# Reading a Minibinder's Interface with Oligoribonuclease

Our target is oligoribonuclease, an enzyme that breaks very short RNAs into single nucleotides, and our starting design is a helical minibinder of 69 residues. All structures and binding effects discussed here are predicted by computation, and none has been measured.

Target sequence: MLVWIDLEMTGLDPERDVIVEIATLITSDELEIVAEGPDLVIHHPDETLSIMNDYVRNMHETSGLLTEIEQSSLSLEQAGIETLQFIQSHVQEAGSVPLCGNSIGTDRRFLIKAFPEIDNFLHYRCIDVSTIKELARRWNPDVLTNAPKKSGGHRALNDIQESVIELRYYRDHFINSN

Starting design: HLSPRDQEIAKKVIAVLENGDKEQRAEALAWAKENADDAEAVVVFLAIRFQGDQEVSAQVIKFYYENIK

Co-folded model of the target and the binder:
Amino acid sequence: MLVWIDLEMTGLDPERDVIVEIATLITSDELEIVAEGPDLVIHHPDETLSIMNDYVRNMHETSGLLTEIEQSSLSLEQAGIETLQFIQSHVQEAGSVPLCGNSIGTDRRFLIKAFPEIDNFLHYRCIDVSTIKELARRWNPDVLTNAPKKSGGHRALNDIQESVIELRYYRDHFINSN
Amino acid sequence: HLSPRDQEIAKKVIAVLENGDKEQRAEALAWAKENADDAEAVVVFLAIRFQGDQEVSAQVIKFYYENIK
Repeated sequence: MLVWIDLEMTGLDPERDVIVEIATLITSDELEIVAEGPDLVIHHPDETLSIMNDYVRNMHETSGLLTEIEQSSLSLEQAGIETLQFIQSHVQEAGSVPLCGNSIGTDRRFLIKAFPEIDNFLHYRCIDVSTIKELARRWNPDVLTNAPKKSGGHRALNDIQESVIELRYYRDHFINSN
Repeated sequence: HLSPRDQEIAKKVIAVLENGDKEQRAEALAWAKENADDAEAVVVFLAIRFQGDQEVSAQVIKFYYENIK
């Protein structure tokens, strides 16, 4: 099984910025969806959100996420508990399943700080779709050109679903095409 | 932590981000992406380094979401 996580944040600095949305998805090793986890929008005080620069603020306004953050009553701690409970309902052994996503290294820096229990439950290795994309760019750029276009919606559950579709594309047209 | 090669790439891009126009900054970021050992690490480093400059930070973060993530 594979655990997919995507985060939305107020920026890229895990020492300053905070997680505002977390979504989780479980797939089989063959990239079939086993379970859709919760898509959790996390409330933060206005002072915490004020650090967003204009690009990030506009991105979250356009996606509708900023309004949902302001209306949410869910704490960061409760979001971590619900996410871990979902993962553990499908994965029995700690350290047995890698973390999957797109540019997942940045997300993992936030997970280590905000949700160390989730990070400790997952295997230390990642499956990063962006790594496969960079290989396709170098070794078969036509595969990259024909990859499915992302919606650019910047919502965590939709972004994970698109990342799974993207990895299936690379499996079928880049890795297994031989 | 950036590799020694990526530290040198970051230094060159910093000079452009400090002194260049919007187009020059975009070209420098694209160059860093093509040449870095770890392009994500370099771009995240630059976003943090310039977080006090709203215009430059917004441009670097935009580049991250459009070209890295």

The binder lies against the target mainly through its third and fourth helices. On helix 3, Glu40 meets the target's Ser103 and Thr106, while Ile48 rests against target Asp13. Gln51, in the binder loop that follows, hydrogen bonds to target Arg16.

Along helix 4, Gln54 and Ser57 meet the target's loop residue Asn53. The binder's Ile61, Lys62 and Tyr65 gather around Tyr55 on a target helix, and its Tyr64 leans on target Leu12. At the binder's tip, Lys69 forms a salt bridge with target Asp6.

Each candidate makes one mutation in the best design so far and is compared with that design.

## 1. Q54N

Shortening the binder's Gln54 to asparagine is predicted to boost binding. Glutamine simply rests against target Asn53. Asparagine keeps that contact and hydrogen bonds to both the backbone and side chain of target Asp54, while the backbone of binder Ser57 gains a bond to Asn53. The shorter side chain probably places the same amide group at a better distance. Q54N is carried forward.

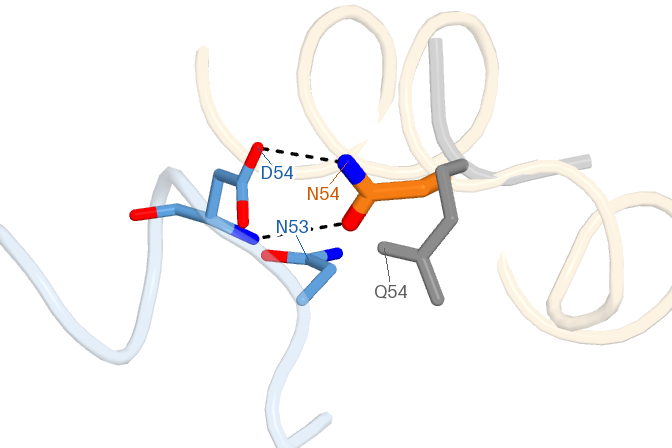
Q54N beside target Asn53 and Asp54, with the old side chain in gray, the new one in orange and target residues in blue. Only one of the repeated predictions is pictured each time, with dashes for its possible hydrogen bonds; some don't hold up in repeat predictions, and the text doesn't count them.

## 2. N54H

Histidine at the same position diminishes predicted binding. The hydrogen bonds from binder Asn54 give way to a glancing contact with target Asp54, and the new Ser57 backbone bond disappears. A rigid ring seems unable to reproduce the amide's geometry. A salt bridge appears between binder Glu34 and target Arg137 but does not compensate, so Asn54 stays.

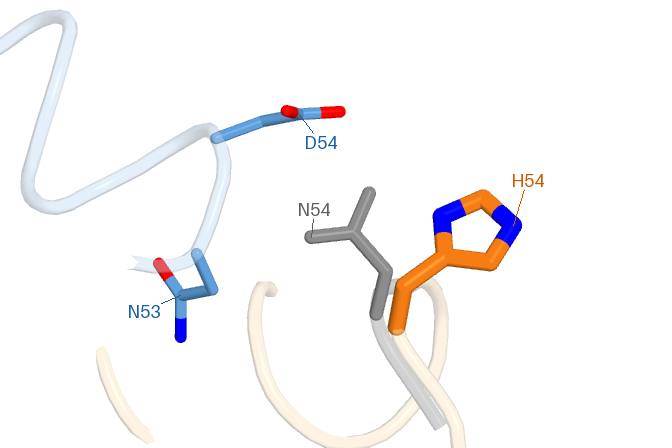
N54H beside target Asn53 and Asp54.

## 3. I68M

Replacing Ile68, near the end of binder helix 4, with methionine leaves predicted binding about the same. Isoleucine only grazes target Ser103. In the mutant, the backbone at position 68 hydrogen bonds to that serine, and binder Lys69 bonds to the backbone of target Asn102. Extra bonds in a model need not bring a gain, and we keep isoleucine.

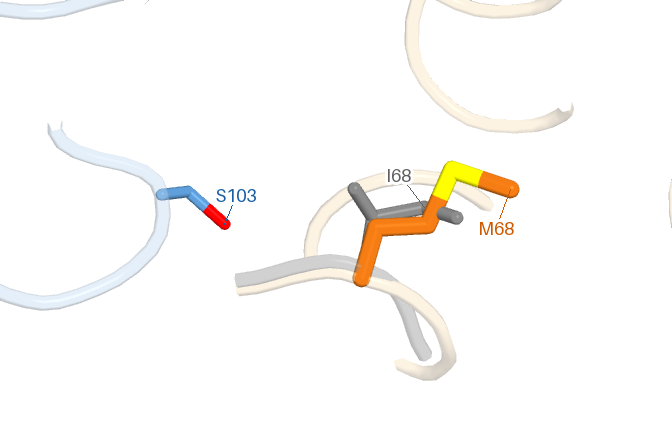
I68M near target Ser103.

## 4. K33E

Reversing the charge of Lys33, on binder helix 2, is predicted to make little difference to binding. Lysine sits near the similarly positive target Arg137. Glutamate removes that pairing but hardly reaches the arginine and forms no salt bridge. The position is probably too peripheral to matter, and the mutation is set aside.

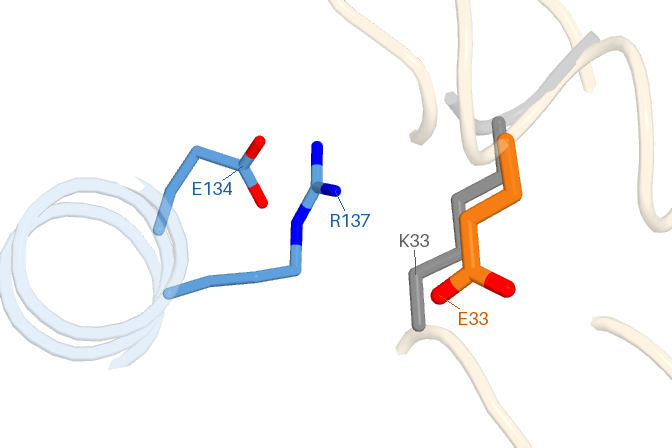
K33E with target Glu134 and Arg137.

## 5. N54K

Lysine in place of binder Asn54 is predicted to diminish binding. Although it could in principle pair with target Asp54, it makes no stable contact, and the asparagine's hydrogen bonds are gone. Binder Val44 also leaves target Leu12, Ile61 leaves target Tyr55, and Ser57 loses its backbone bond. Fit appears to count for more than opposite charge here, so we retain Asn54.

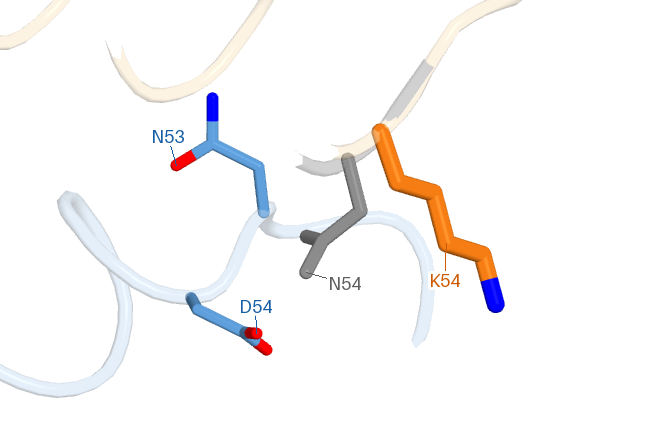
N54K alongside target Asn53 and Asp54.

## 6. A58S

Changing Ala58 on binder helix 4 to serine boosts predicted binding. Alanine only packs against target Asn53. Serine hydrogen bonds to Asn53 and to the backbone of target Tyr55, and also packs against that tyrosine. Its hydroxyl probably suits the spot because it reaches nearby polar groups while adding little bulk. A58S joins Q54N in the best design so far.

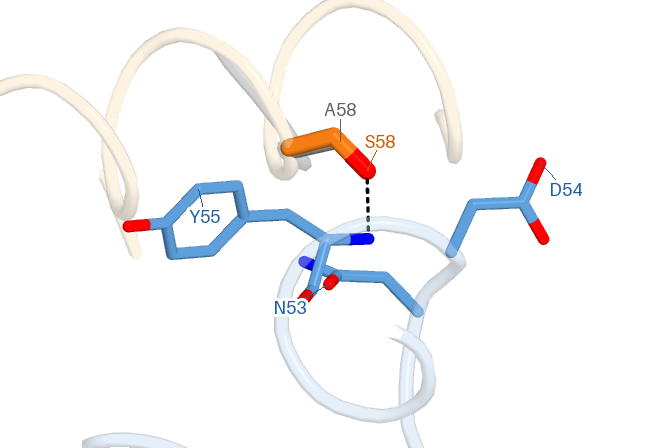
A58S with target Asn53, Asp54 and Tyr55.

## 7. K62Q

With glutamine replacing the binder's Lys62, predicted binding is essentially unchanged. Both residues lie against target Tyr55. This suggests that the contact relies on the nonpolar stem they share more than on lysine's charge. Lys62 stays.

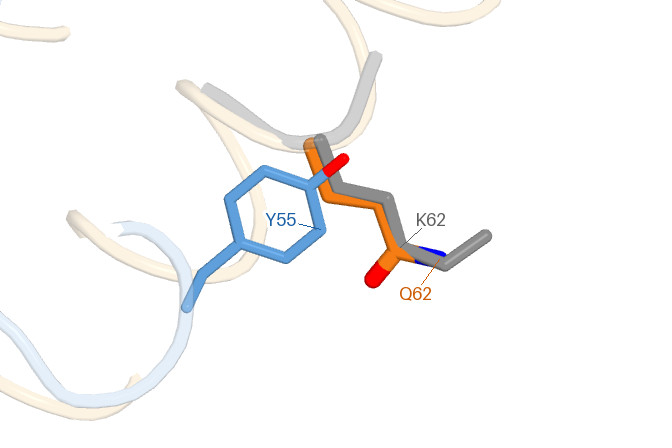
K62Q against target Tyr55.

## 8. Y64I

Exchanging Tyr64 on binder helix 4 for isoleucine is predicted to diminish binding sharply. Tyrosine packs against target Leu12, which isoleucine scarcely reaches. Binder Ile48 picks up contact with that leucine, but Val44 loses it, and the salt bridge from Lys69 to target Asp6 breaks. The ring's reach and breadth seem to help seat the binder, so tyrosine is retained.

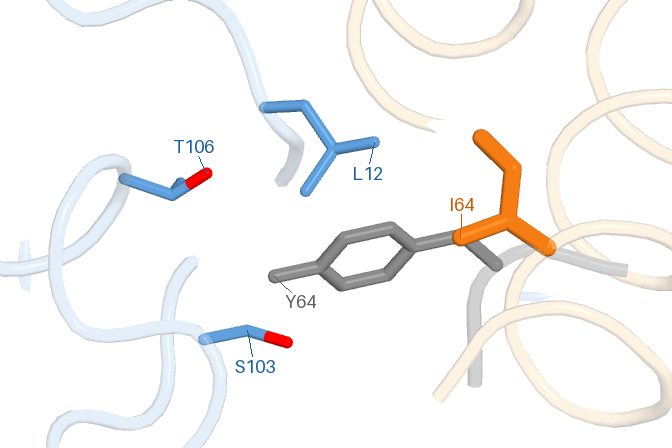
Y64I with target Leu12, Ser103 and Thr106.

## 9. I61K

Putting lysine at the binder's Ile61 greatly diminishes predicted binding. In the best design so far, isoleucine nestles among target Leu12, Tyr55 and Val56. The mutant yields no reliable bound arrangement, so we cannot describe its contacts. A long, charged side chain is plausibly hard to accommodate among these residues, and the mutation is dropped.

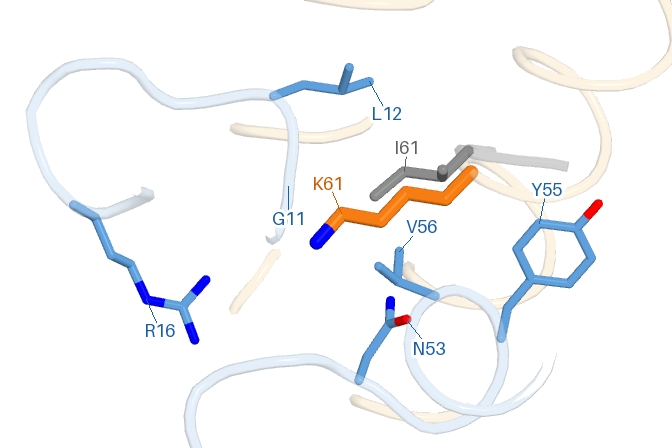
I61K among target Gly11, Leu12, Arg16, Asn53, Tyr55 and Val56.

## 10. S57T

Threonine in place of Ser57, on binder helix 4, is predicted to diminish binding. Serine hydrogen bonds to target Asn53, whereas threonine only brushes it. Binder Ser58 also stops packing on target Tyr55, although Gln51 gains a bond to target Arg16. The added methyl group may keep the hydroxyl from pointing toward Asn53. We keep serine.

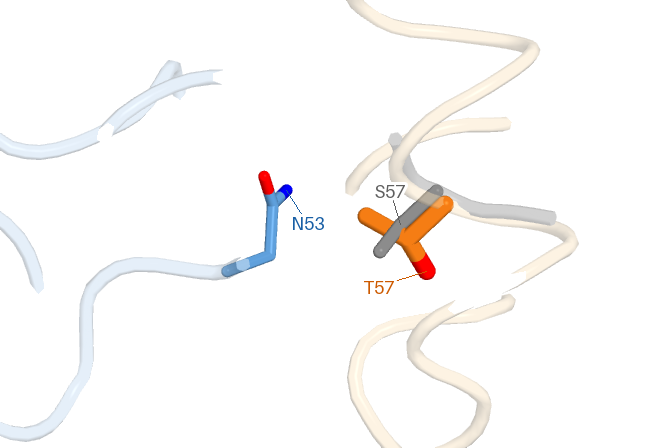
S57T next to target Asn53.

## 11. I48F

Enlarging Ile48 on binder helix 3 to phenylalanine brings a steep fall in predicted binding. Isoleucine packs on target Asp13. Phenylalanine touches both Asp13 and Leu12, but binder Val44 loses its own contact with Leu12. The ring may crowd this target loop, though the contacts alone do not explain so large a loss. Ile48 remains.

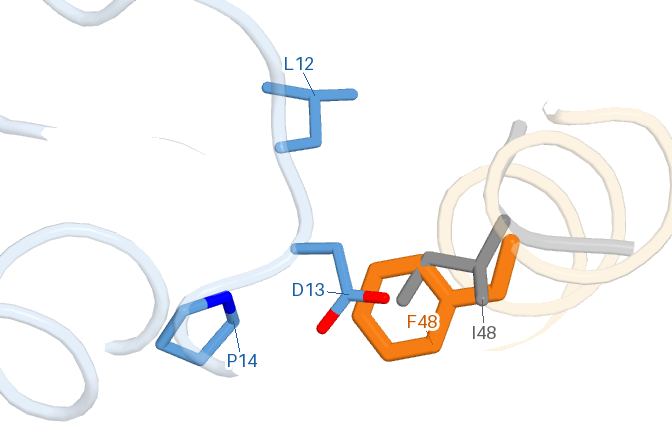
I48F beside target Leu12, Asp13 and Pro14.

## 12. K62E

Glutamate at the binder's Lys62 is predicted neither to boost nor to diminish binding appreciably. It packs on target Tyr55 just as lysine does, while binder Lys33 comes near target Arg137. Positive, neutral and negative residues have now fared alike at position 62, suggesting that charge matters little there. The mutation is not adopted.

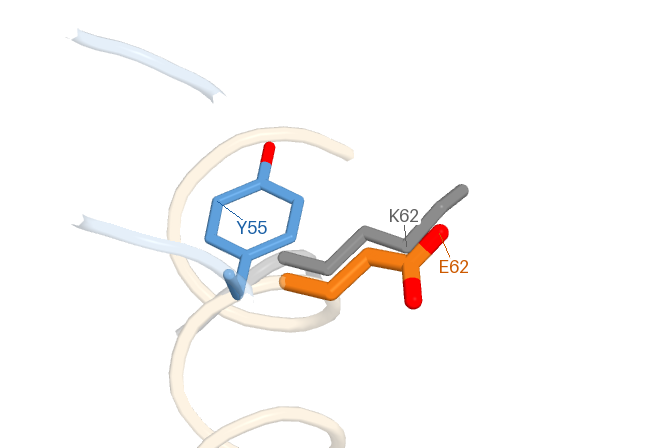
K62E against target Tyr55.

## 13. N54D

Converting the binder's Asn54 to aspartate diminishes predicted binding. Aspartate has almost the same shape, retains the bond to the backbone of target Asp54 and packs on target Asn53. However, it loses the bond to the Asp54 side chain and sets one negative charge beside another. Asparagine's ability to donate a hydrogen bond is the likely difference, and it stays.

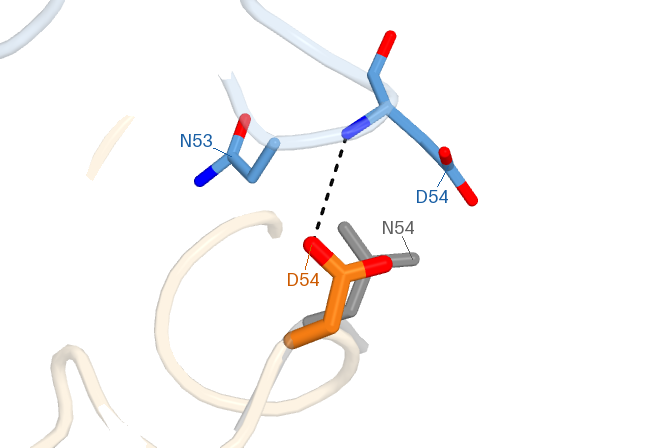
N54D with target Asn53 and Asp54.

## 14. I61S

Trimming the binder's Ile61 to serine is predicted to boost binding. Serine gives up isoleucine's packing on target Leu12 and Val56, keeps contact with Tyr55 and hydrogen bonds to Asn53. Binder Ser58 now packs on Asn53 instead of bonding to it.

Position 61 therefore need not be hydrophobic. Considered with the lysine result, it seems to accept a compact side chain, preferably one that can bond to Asn53. I61S is carried forward.

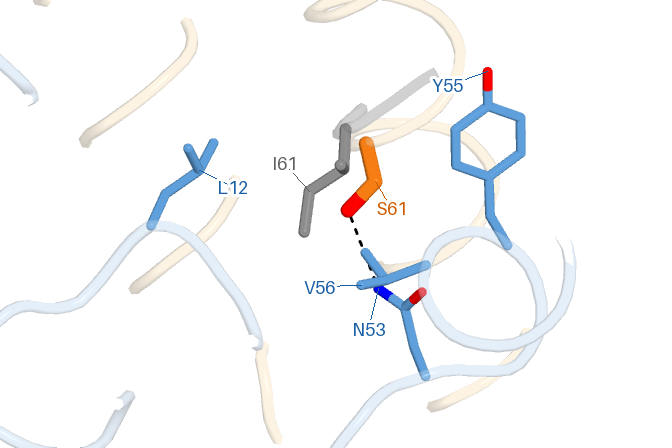
I61S among target Leu12, Asn53, Tyr55 and Val56.

## 15. Q51F

Phenylalanine at Gln51, in the binder loop between helices 3 and 4, leaves predicted binding roughly level. At this stage glutamine hydrogen bonds to target Asp13 and packs on Arg16. Phenylalanine keeps only the packing. Either the bond contributes little or the ring's contact with arginine offsets its loss. We keep Gln51.

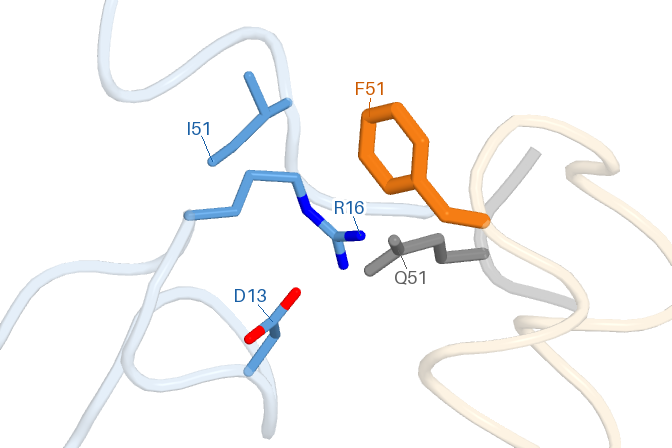
Q51F with target Asp13, Arg16 and Ile51.

## 16. S58D

Aspartate in place of binder Ser58 is predicted to diminish binding. Like serine here, it bonds to the backbone of target Asp54 and Tyr55, and it packs more widely. Yet it brings a negative charge close to Asp54, and binder Asn54 loses its hold on that residue. Repulsion and the disturbed neighbor probably outweigh the extra packing, so Ser58 stays.

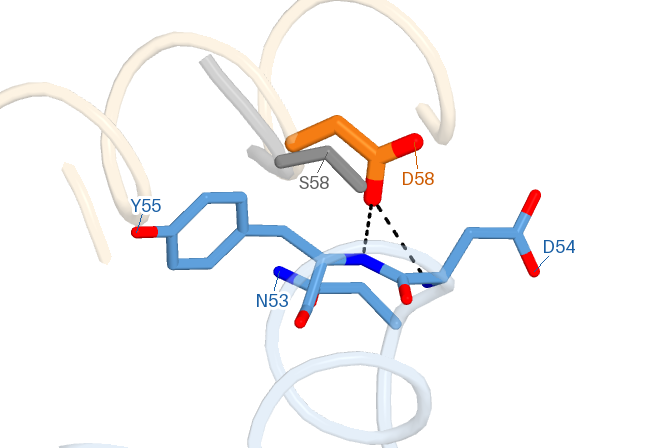
S58D beside target Asn53, Asp54 and Tyr55.

## 17. S57Y

Swapping the binder's Ser57 for tyrosine diminishes predicted binding. Its backbone bond to target Asn53 survives, but packing replaces the side-chain bond. Binder Gln51 gains packing on target Asp13, while Asn54 and Ser58 lose bonds to the backbone of target Asp54 and Tyr55, respectively. As with threonine, added bulk seems to unsettle this close fit. Serine is retained.

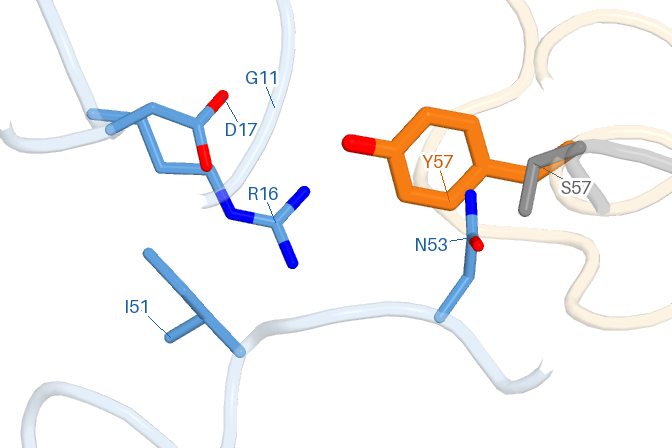
S57Y among target Gly11, Arg16, Asp17, Ile51 and Asn53.

## 18. K33E

Made again, now with Ser58 and Ser61 present, K33E has no appreciable predicted effect on binding. Binder Lys33 has no lasting target contact in this background, and glutamate merely skims target Arg137. Binder Ser58 loses its packing on target Asn53 without evident cost. Lys33 stays.

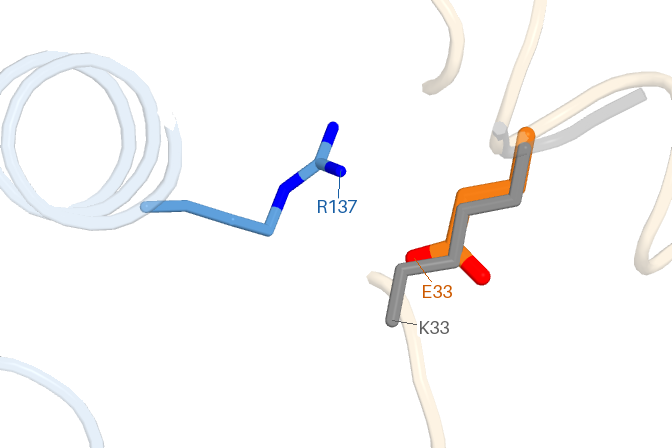
K33E near target Arg137.

## The resulting design

The best design overall is candidate 14, which carries Q54N, A58S and I61S. It is predicted to bind far better than the starting design, and its interface is modelled with confidence.

Final sequence: HLSPRDQEIAKKVIAVLENGDKEQRAEALAWAKENADDAEAVVVFLAIRFQGDNEVSSQVSKFYYENIK

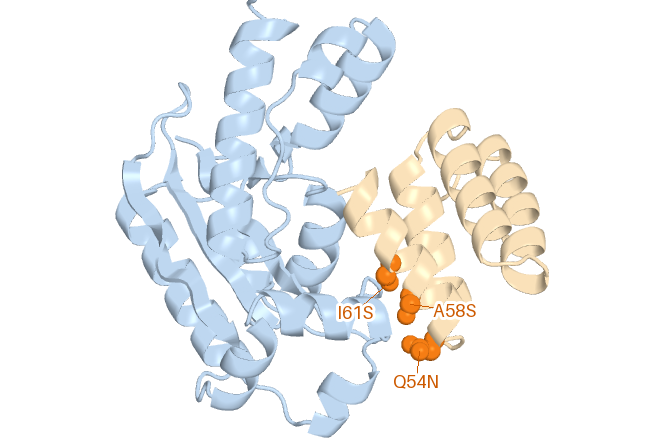
The whole final complex, with the target in pale blue, the binder in pale orange and side chains that differ from the start as orange spheres.

## What this target wants from a binder

The predictions favor small, uncharged polar side chains along the face of helix 4 that meets target Asn53, Asp54 and Tyr55. That means asparagine at binder position 54 and serines at 57, 58 and 61, hydrogen bonding to the target's side chains and backbone. They disfavor longer or bulkier residues at 54 and 57, lysine at 61, and negative charge at 54 or 58, close to target Asp54.

Around the target's Leu12 and Asp13, the predictions favor well-fitted packing: tyrosine over isoleucine at binder position 64, and isoleucine over phenylalanine at 48. Binder Val44 and Ala47 also rest on Leu12.

Other binder contacts persist but are never mutated, so their importance is untested. Glu40 bonds to target Ser103 and Thr106, Tyr65 packs on target Tyr55, Met59 and His154, and Lys69 forms salt bridges with target Asp6 and Asp107. Binder positions 33, 51, 62 and 68 tolerate the substitutions tried, with no predicted gain.